The starting design is a 75-residue helical minibinder modelled against pyridoxamine 5-phosphate oxidase from Bacteroidales. All the structures and effects described here come from computational prediction of the binding interface, not from measurement.

Target sequence: MEKALAFLKEHTTVALATVENDSPKIRVFQIMKQEGTVFYFATNPKKEIYSQLQQNRHVEFLVMDGNISVRVAGEASLQVADDVAQEIYRNNPVLHRFHNTYRTIAYFSIVAEKIDYYDLGTSPITFESYSLI

Starting design: GSAVLLYAFFDTPREAFENARKYAVRILRKHGLDLRPVLRLFDRFRDAGDYSVRTILALFDLADAIDADAERRAQ

Backbone model:
Amino acid sequence: MEKALAFLKEHTTVALATVENDSPKIRVFQIMKQEGTVFYFATNPKKEIYSQLQQNRHVEFLVMDGNISVRVAGEASLQVADDVAQEIYRNNPVLHRFHNTYRTIAYFSIVAEKIDYYDLGTSPITFESYSLI
Amino acid sequence: GSAVLLYAFFDTPREAFENARKYAVRILRKHGLDLRPVLRLFDRFRDAGDYSVRTILALFDLADAIDADAERRAQ
Repeated sequence: MEKALAFLKEHTTVALATVENDSPKIRVFQIMKQEGTVFYFATNPKKEIYSQLQQNRHVEFLVMDGNISVRVAGEASLQVADDVAQEIYRNNPVLHRFHNTYRTIAYFSIVAEKIDYYDLGTSPITFESYSLI
Repeated sequence: GSAVLLYAFFDTPREAFENARKYAVRILRKHGLDLRPVLRLFDRFRDAGDYSVRTILALFDLADAIDADAERRAQ
């Protein structure tokens, strides 16, 4: 699991899947903070993903670089601690371009329930799956 | 700044462009700077229909450069 977590610290742009009325929805997001197996994100409250997460917390995200990919399945929470939201805003000055206060940003976390690690560059091919629930 | 954050926060290129314009105005007003040269630059891109990610990020970077330069002069 440490290899998967290290990979995610180095590759923070992920494809993030949500559910809307039994349909998958996918888009690119950036991990703003990683705390063990909890991953934090920021968006605008008017975006479709925000309402999707309100209706269905089940999410998955994937990132690939070369022969290595990591997939995380888990549940989203829209209740992010105020001090974490402030830390993300402070540590990511690009957010100041979009919002002049951290309070208007929609933060969410994803608590991992399963992490899959793939390396197609090994012989035999590496596949490791870690259940956290 | 990553282009991915524009997608995370805005629905359309025009919305992101207008946000960049509002940000630039806020920076200029913060420092008491003349708005006209920068607003003419935004108007030129809008009139050309250039709402590309490259242009929007460059306009955000310009506002940040103005902010940083003004902060240095205030020291």

The binder's first helix lies between the target's strands and its helix at V94 to F98. Binder F9 nestles among target A42, T43, N44, L95, F98, H99 and I105, while the nearby backbone hydrogen-bonds to target T43 and K47. The second and fourth helices meet the stretch around target R97, which forms salt bridges with binder D61 and D64. This design is the first lead.

With R26->Y, the binder is predicted to grip the target worse. In the second helix, R26 hydrogen-bonds to the backbone of target H96 and rests against N100, whereas tyrosine makes no lasting contact. The long, flexible arginine probably reaches a backbone oxygen that a rigid ring cannot.

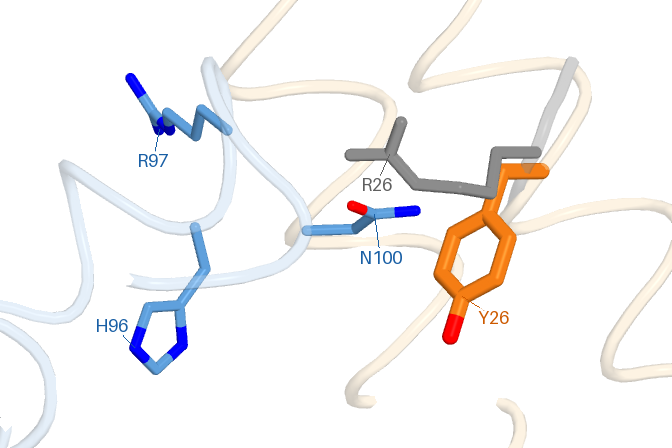
R26->Y beside target H96, R97 and N100, with the old side chain in gray, the new one in orange and target residues in blue. These views use one predicted model apiece and draw its polar contacts as dashes; some don't hold up in repeat predictions, and the text doesn't count them.

The V4->S variant shows essentially unchanged predicted binding. In the first helix, valine lies against target T13, V28 and F29, while serine keeps T13 and hydrogen-bonds to Q30. New contacts also appear at binder G1, Y7 and N19, so gains may offset the lost nonpolar packing. The lead keeps V4.

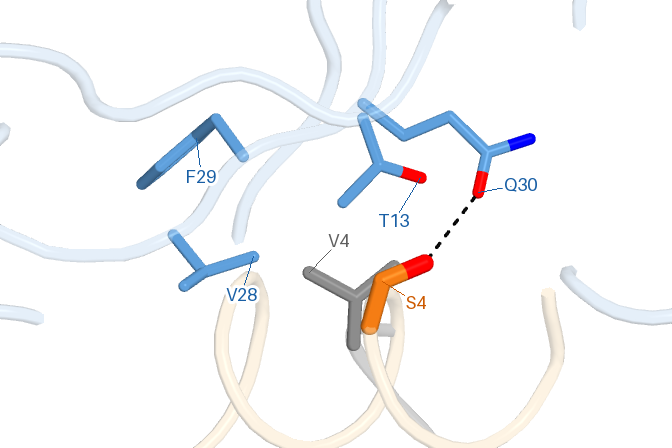
V4->S with target T13, V28, F29 and Q30.

The D11->Q candidate looks like neither a better nor a worse binder than the current lead in the model. This loop position trades a salt bridge with target K47 for a hydrogen bond to the backbone of K46. The exchange appears to be even, and D11 stays.

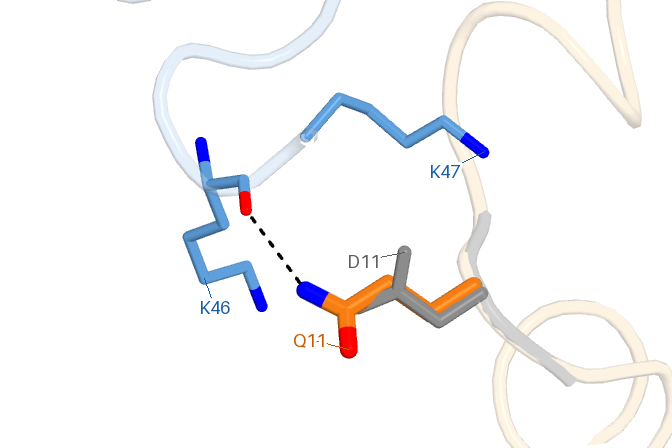
D11->Q with target K46 and K47.

Relative to the current lead, N19->Q makes a better predicted binder. Asparagine in the second helix only grazes target R97 and F98. Glutamine hydrogen-bonds to the backbone of both and leans on F98, probably because its extra methylene brings the amide within reach. This candidate becomes the current lead.

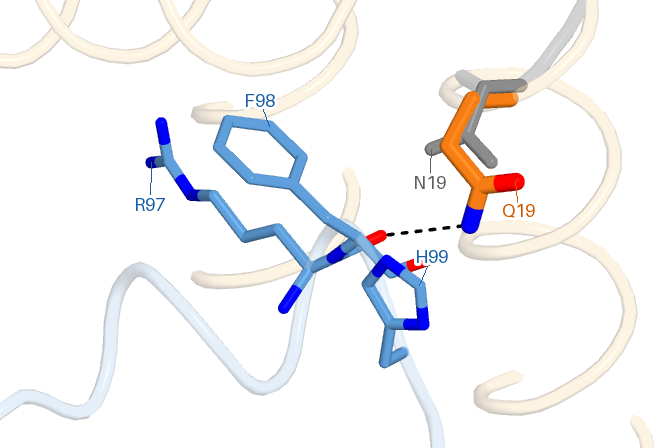
N19->Q with target R97, F98 and H99.

With D64->G, the modelled grip on the target weakens. The fourth helix loses a salt bridge to target R97, which glycine hardly reaches, and a new hydrogen bond from binder R26 to target N100 does not make up the difference. Glycine may also loosen the helix.

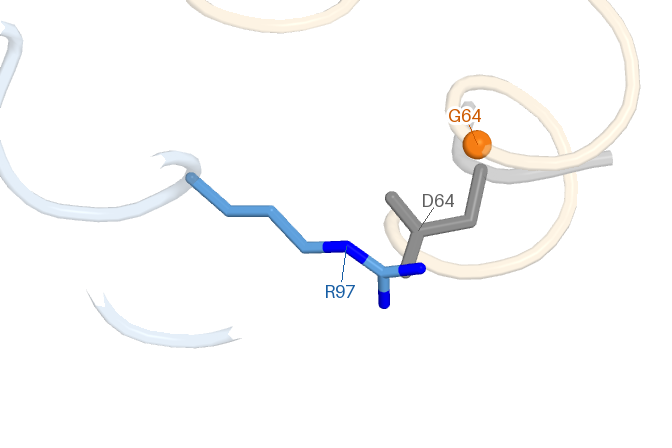
D64->G with target R97.

The D64->W variant shows greatly reduced predicted binding. Tryptophan lies against target R97, and the R26 bond to N100 appears again, but the salt bridge is gone. Aromatic rings can pair well with arginine, yet here bulk seems a poor substitute for negative charge.

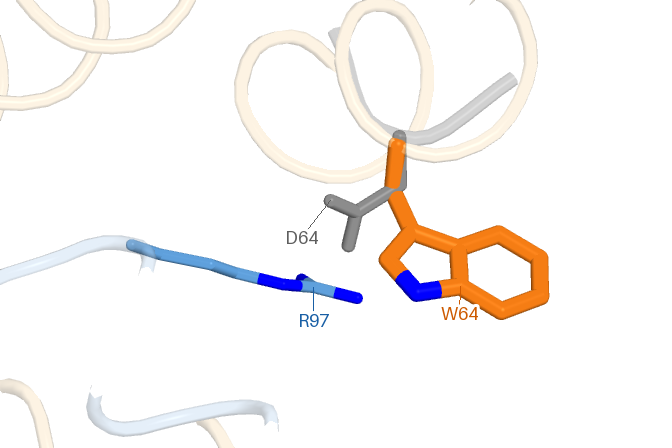
D64->W with target R97.

The F9->H candidate looks like a far worse binder than the current lead in the prediction. Histidine keeps target A42, T43 and F98 and hydrogen-bonds to the A42 backbone, but loses N44, L95, H99 and I105. The smaller, more polar ring probably fills this pocket poorly.

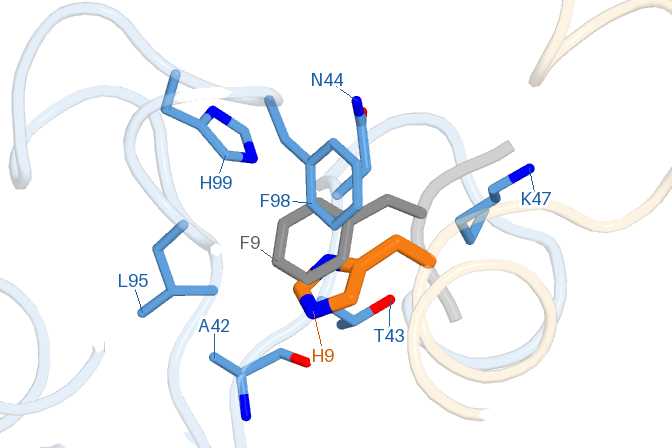
F9->H with target A42, T43, N44, K47, L95, F98 and H99.

Relative to the current lead, F9->Y makes a poorer predicted binder. Tyrosine retains most of the pocket but loses target I105. Binder V4 and A8 also part from target F29, and the backbone bond from binder Y7 to target K47 disappears. The added hydroxyl may shift the first helix, suggesting a pocket closely matched to phenylalanine.

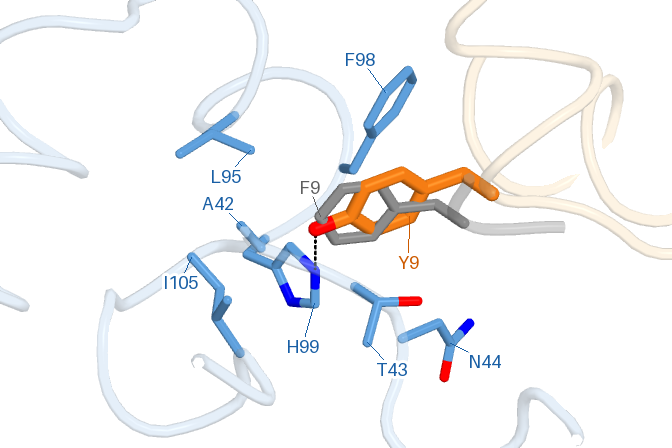
F9->Y with target A42, T43, N44, L95, F98, H99 and I105.

With L6->V, the binder is expected to hold the target less well. Both side chains touch target F98 from the first helix, so the contacts do not explain the drop. Valine's shorter reach and lower helix propensity are possible causes.

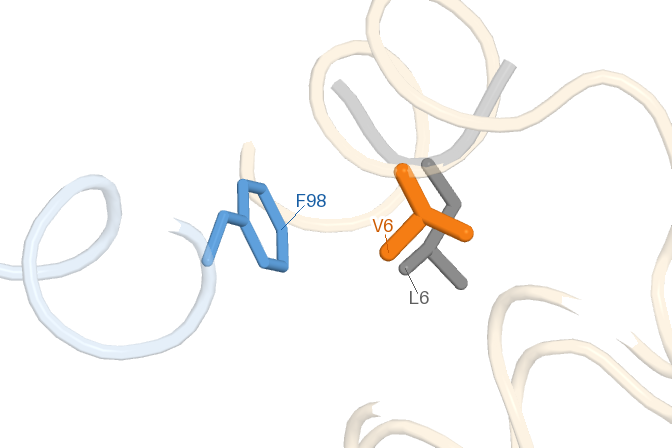
L6->V with target F98.

The E15->N variant shows about the same computed binding. Although E15, in the second helix, pairs with target K46 in the starting model, it has no consistent partner in the current lead, and neither does asparagine. There seems little to lose, and the lead is unchanged.

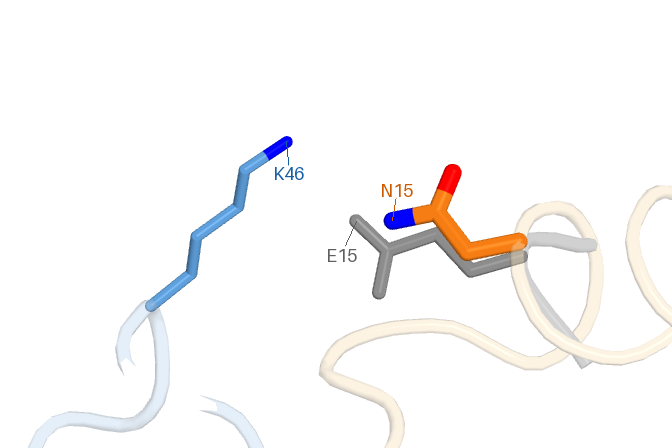
E15->N with target K46.

In the model, the D61->Y candidate looks like a much worse binder than the current lead. Tyrosine rests against target R97 where aspartate forms a salt bridge from the fourth helix. As at position 64, the arginine appears to prefer a carboxylate to a ring.

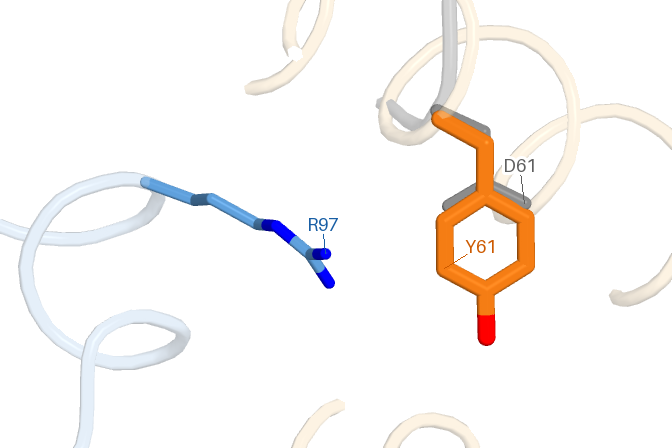
D61->Y with target R97.

Relative to the current lead, E15->D gives an equivalent predicted binder. Aspartate keeps the charge but, like glutamate and asparagine, finds no stable target contact. The position seems tolerant of these polar side chains, and E15 is retained.

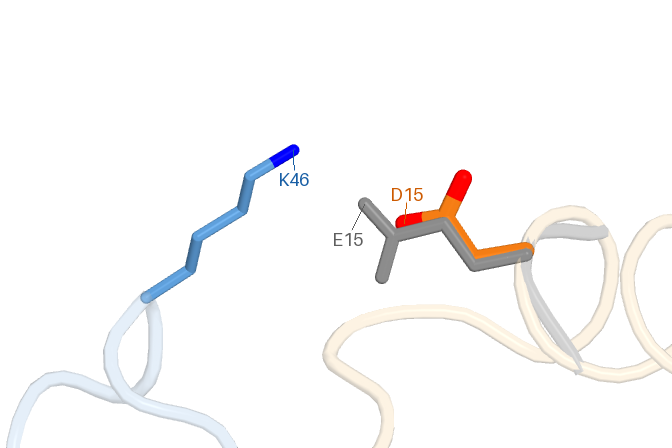
E15->D with target K46.

With A8->L, the predicted grip is far weaker. Leucine preserves alanine's contact with target F29 and its backbone bond to T43. However, binder V4 loses target T13 and F29, and binder F9 loses I105 while gaining a backbone bond to N44. The larger side chain probably pushes the first helix out of its seat.

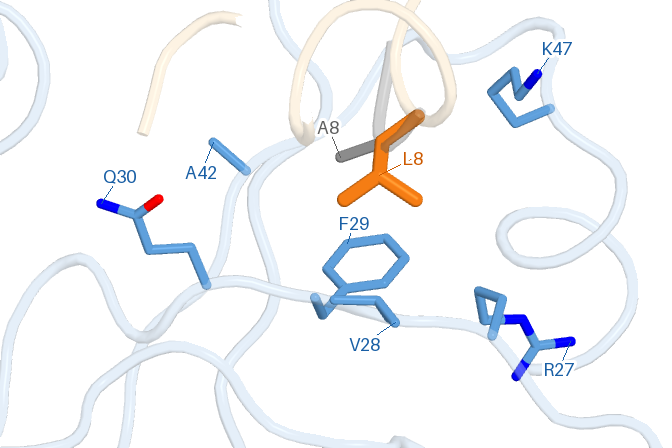
A8->L with target R27, V28, F29, Q30, A42 and K47.

The L5->F variant shows reduced binding in the prediction. Phenylalanine keeps leucine's contacts with target V94 and F98 and extends to Q30 and M32, so lost contacts do not account for the result. The rigid ring may simply fit less comfortably under the first helix.

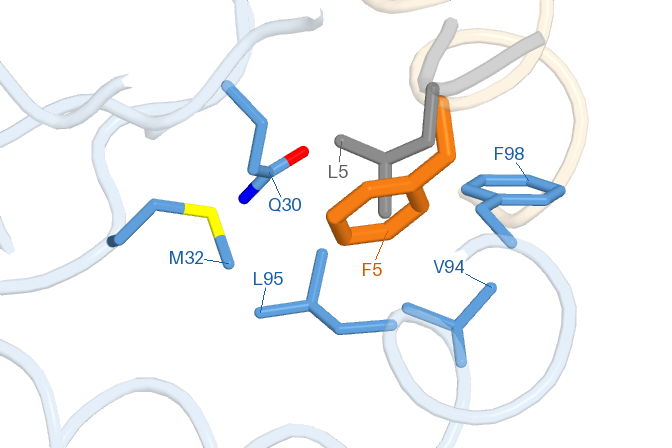
L5->F with target Q30, M32, V94, L95 and F98.

The D64->N candidate is modelled as a far worse binder than the current lead. Asparagine is nearly the same shape as aspartate but neutral, and it only brushes target R97. Glycine, tryptophan and asparagine all give up the salt bridge and all fall behind, which points to charge as the requirement.

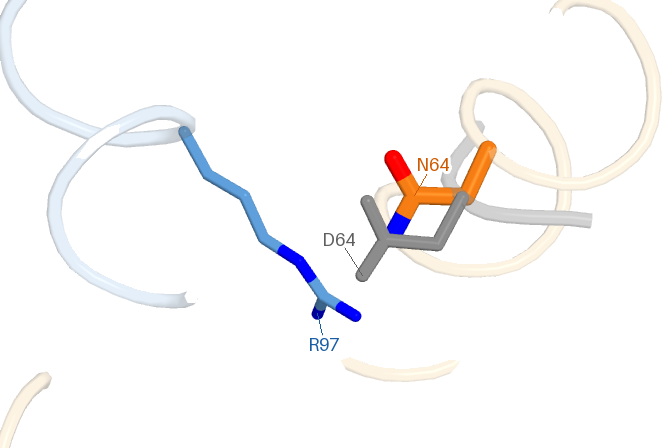
D64->N with target R97.

Relative to the current lead, Y7->E makes a better predicted binder. This first-helix position bonds to target K47 through its backbone both before and after. Binder R26 gains its hydrogen bond to target N100, but that also occurs in several poorer candidates and is unlikely to be the whole explanation. Negative charge near K47 may help, although this model shows no salt bridge from E7. The candidate, which also carries Q19, becomes the current lead.

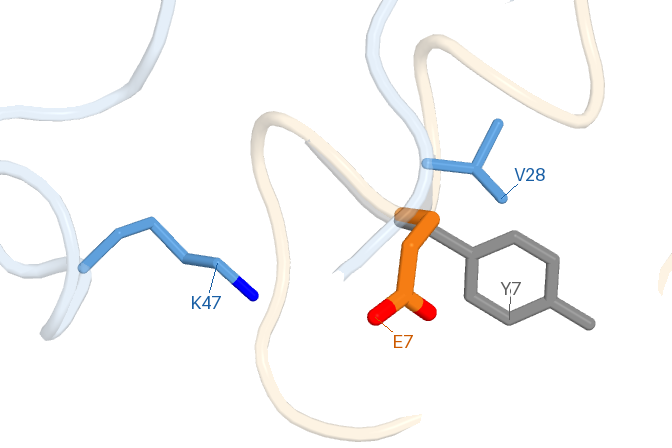
Y7->E with target V28 and K47.

With S2->R, the binder is predicted to grip less well. Serine, near the start of the first helix, lightly touches target V94 and R97, while arginine settles on no partner. So small a change in contacts says little, but a positive charge may be unwelcome near R97 or at a helix's amino end.

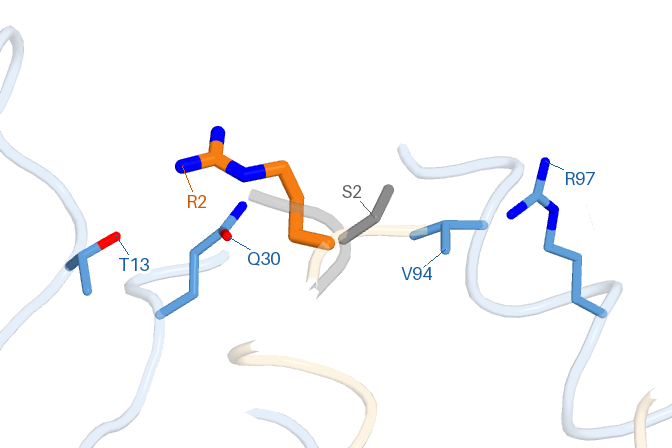
S2->R with target T13, Q30, V94 and R97.

The F9->H variant, now made in the lead carrying E7, again shows sharply reduced predicted binding. Histidine touches target A42 and F98 and hydrogen-bonds to H99, its backbone bonds to N44, and binder E7 gains a salt bridge with target K47. Yet the ring loses its packing against T43, N44, L95, H99 and I105, and binder V4 leaves target F29 and Q30. Polar bonds apparently cannot replace a well-filled pocket.

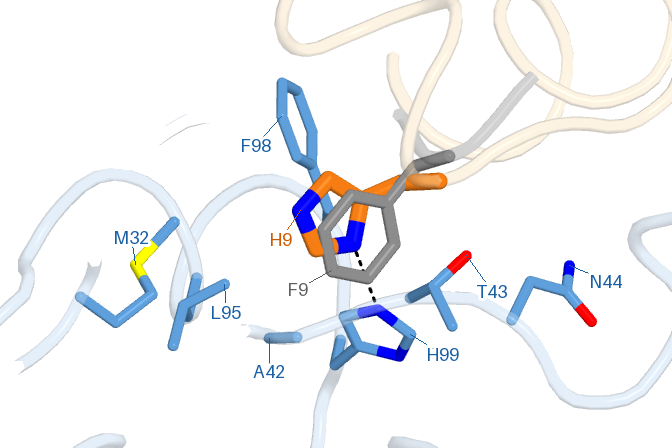
F9->H with target M32, A42, T43, N44, L95, F98 and H99.

The best design overall combines N19->Q and Y7->E. It is predicted to bind far better than the starting design, and its interface is modelled with confidence.

Final design: GSAVLLEAFFDTPREAFEQARKYAVRILRKHGLDLRPVLRLFDRFRDAGDYSVRTILALFDLADAIDADAERRAQ

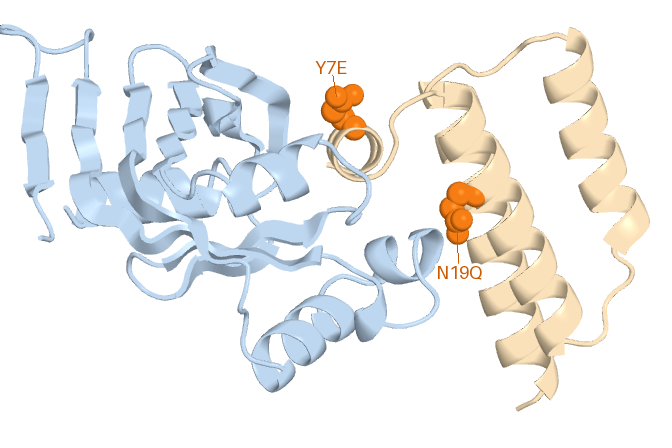
The final complex, with the target in pale blue, the binder in pale orange and the side chains that differ from the start as orange spheres.

For this target, the predictions favor a closely fitted first helix, with phenylalanine at binder position 9 reaching target L95, F98 and I105, a small alanine at 8 against F29, and leucines at 5 and 6 against F98. Glutamate is preferred to tyrosine at 7, near target K47. They also favor carboxylates at both 61 and 64 to pair with target R97, and long polar side chains, Q19 and R26, to reach the target backbone from H96 to F98. Binder positions 4, 11 and 15 tolerate the polar replacements tried. The changes to avoid are a more polar ring at 9, added bulk at 5 or 8, valine at 6, tyrosine at 26, arginine at 2, and the loss of either negative charge facing target R97.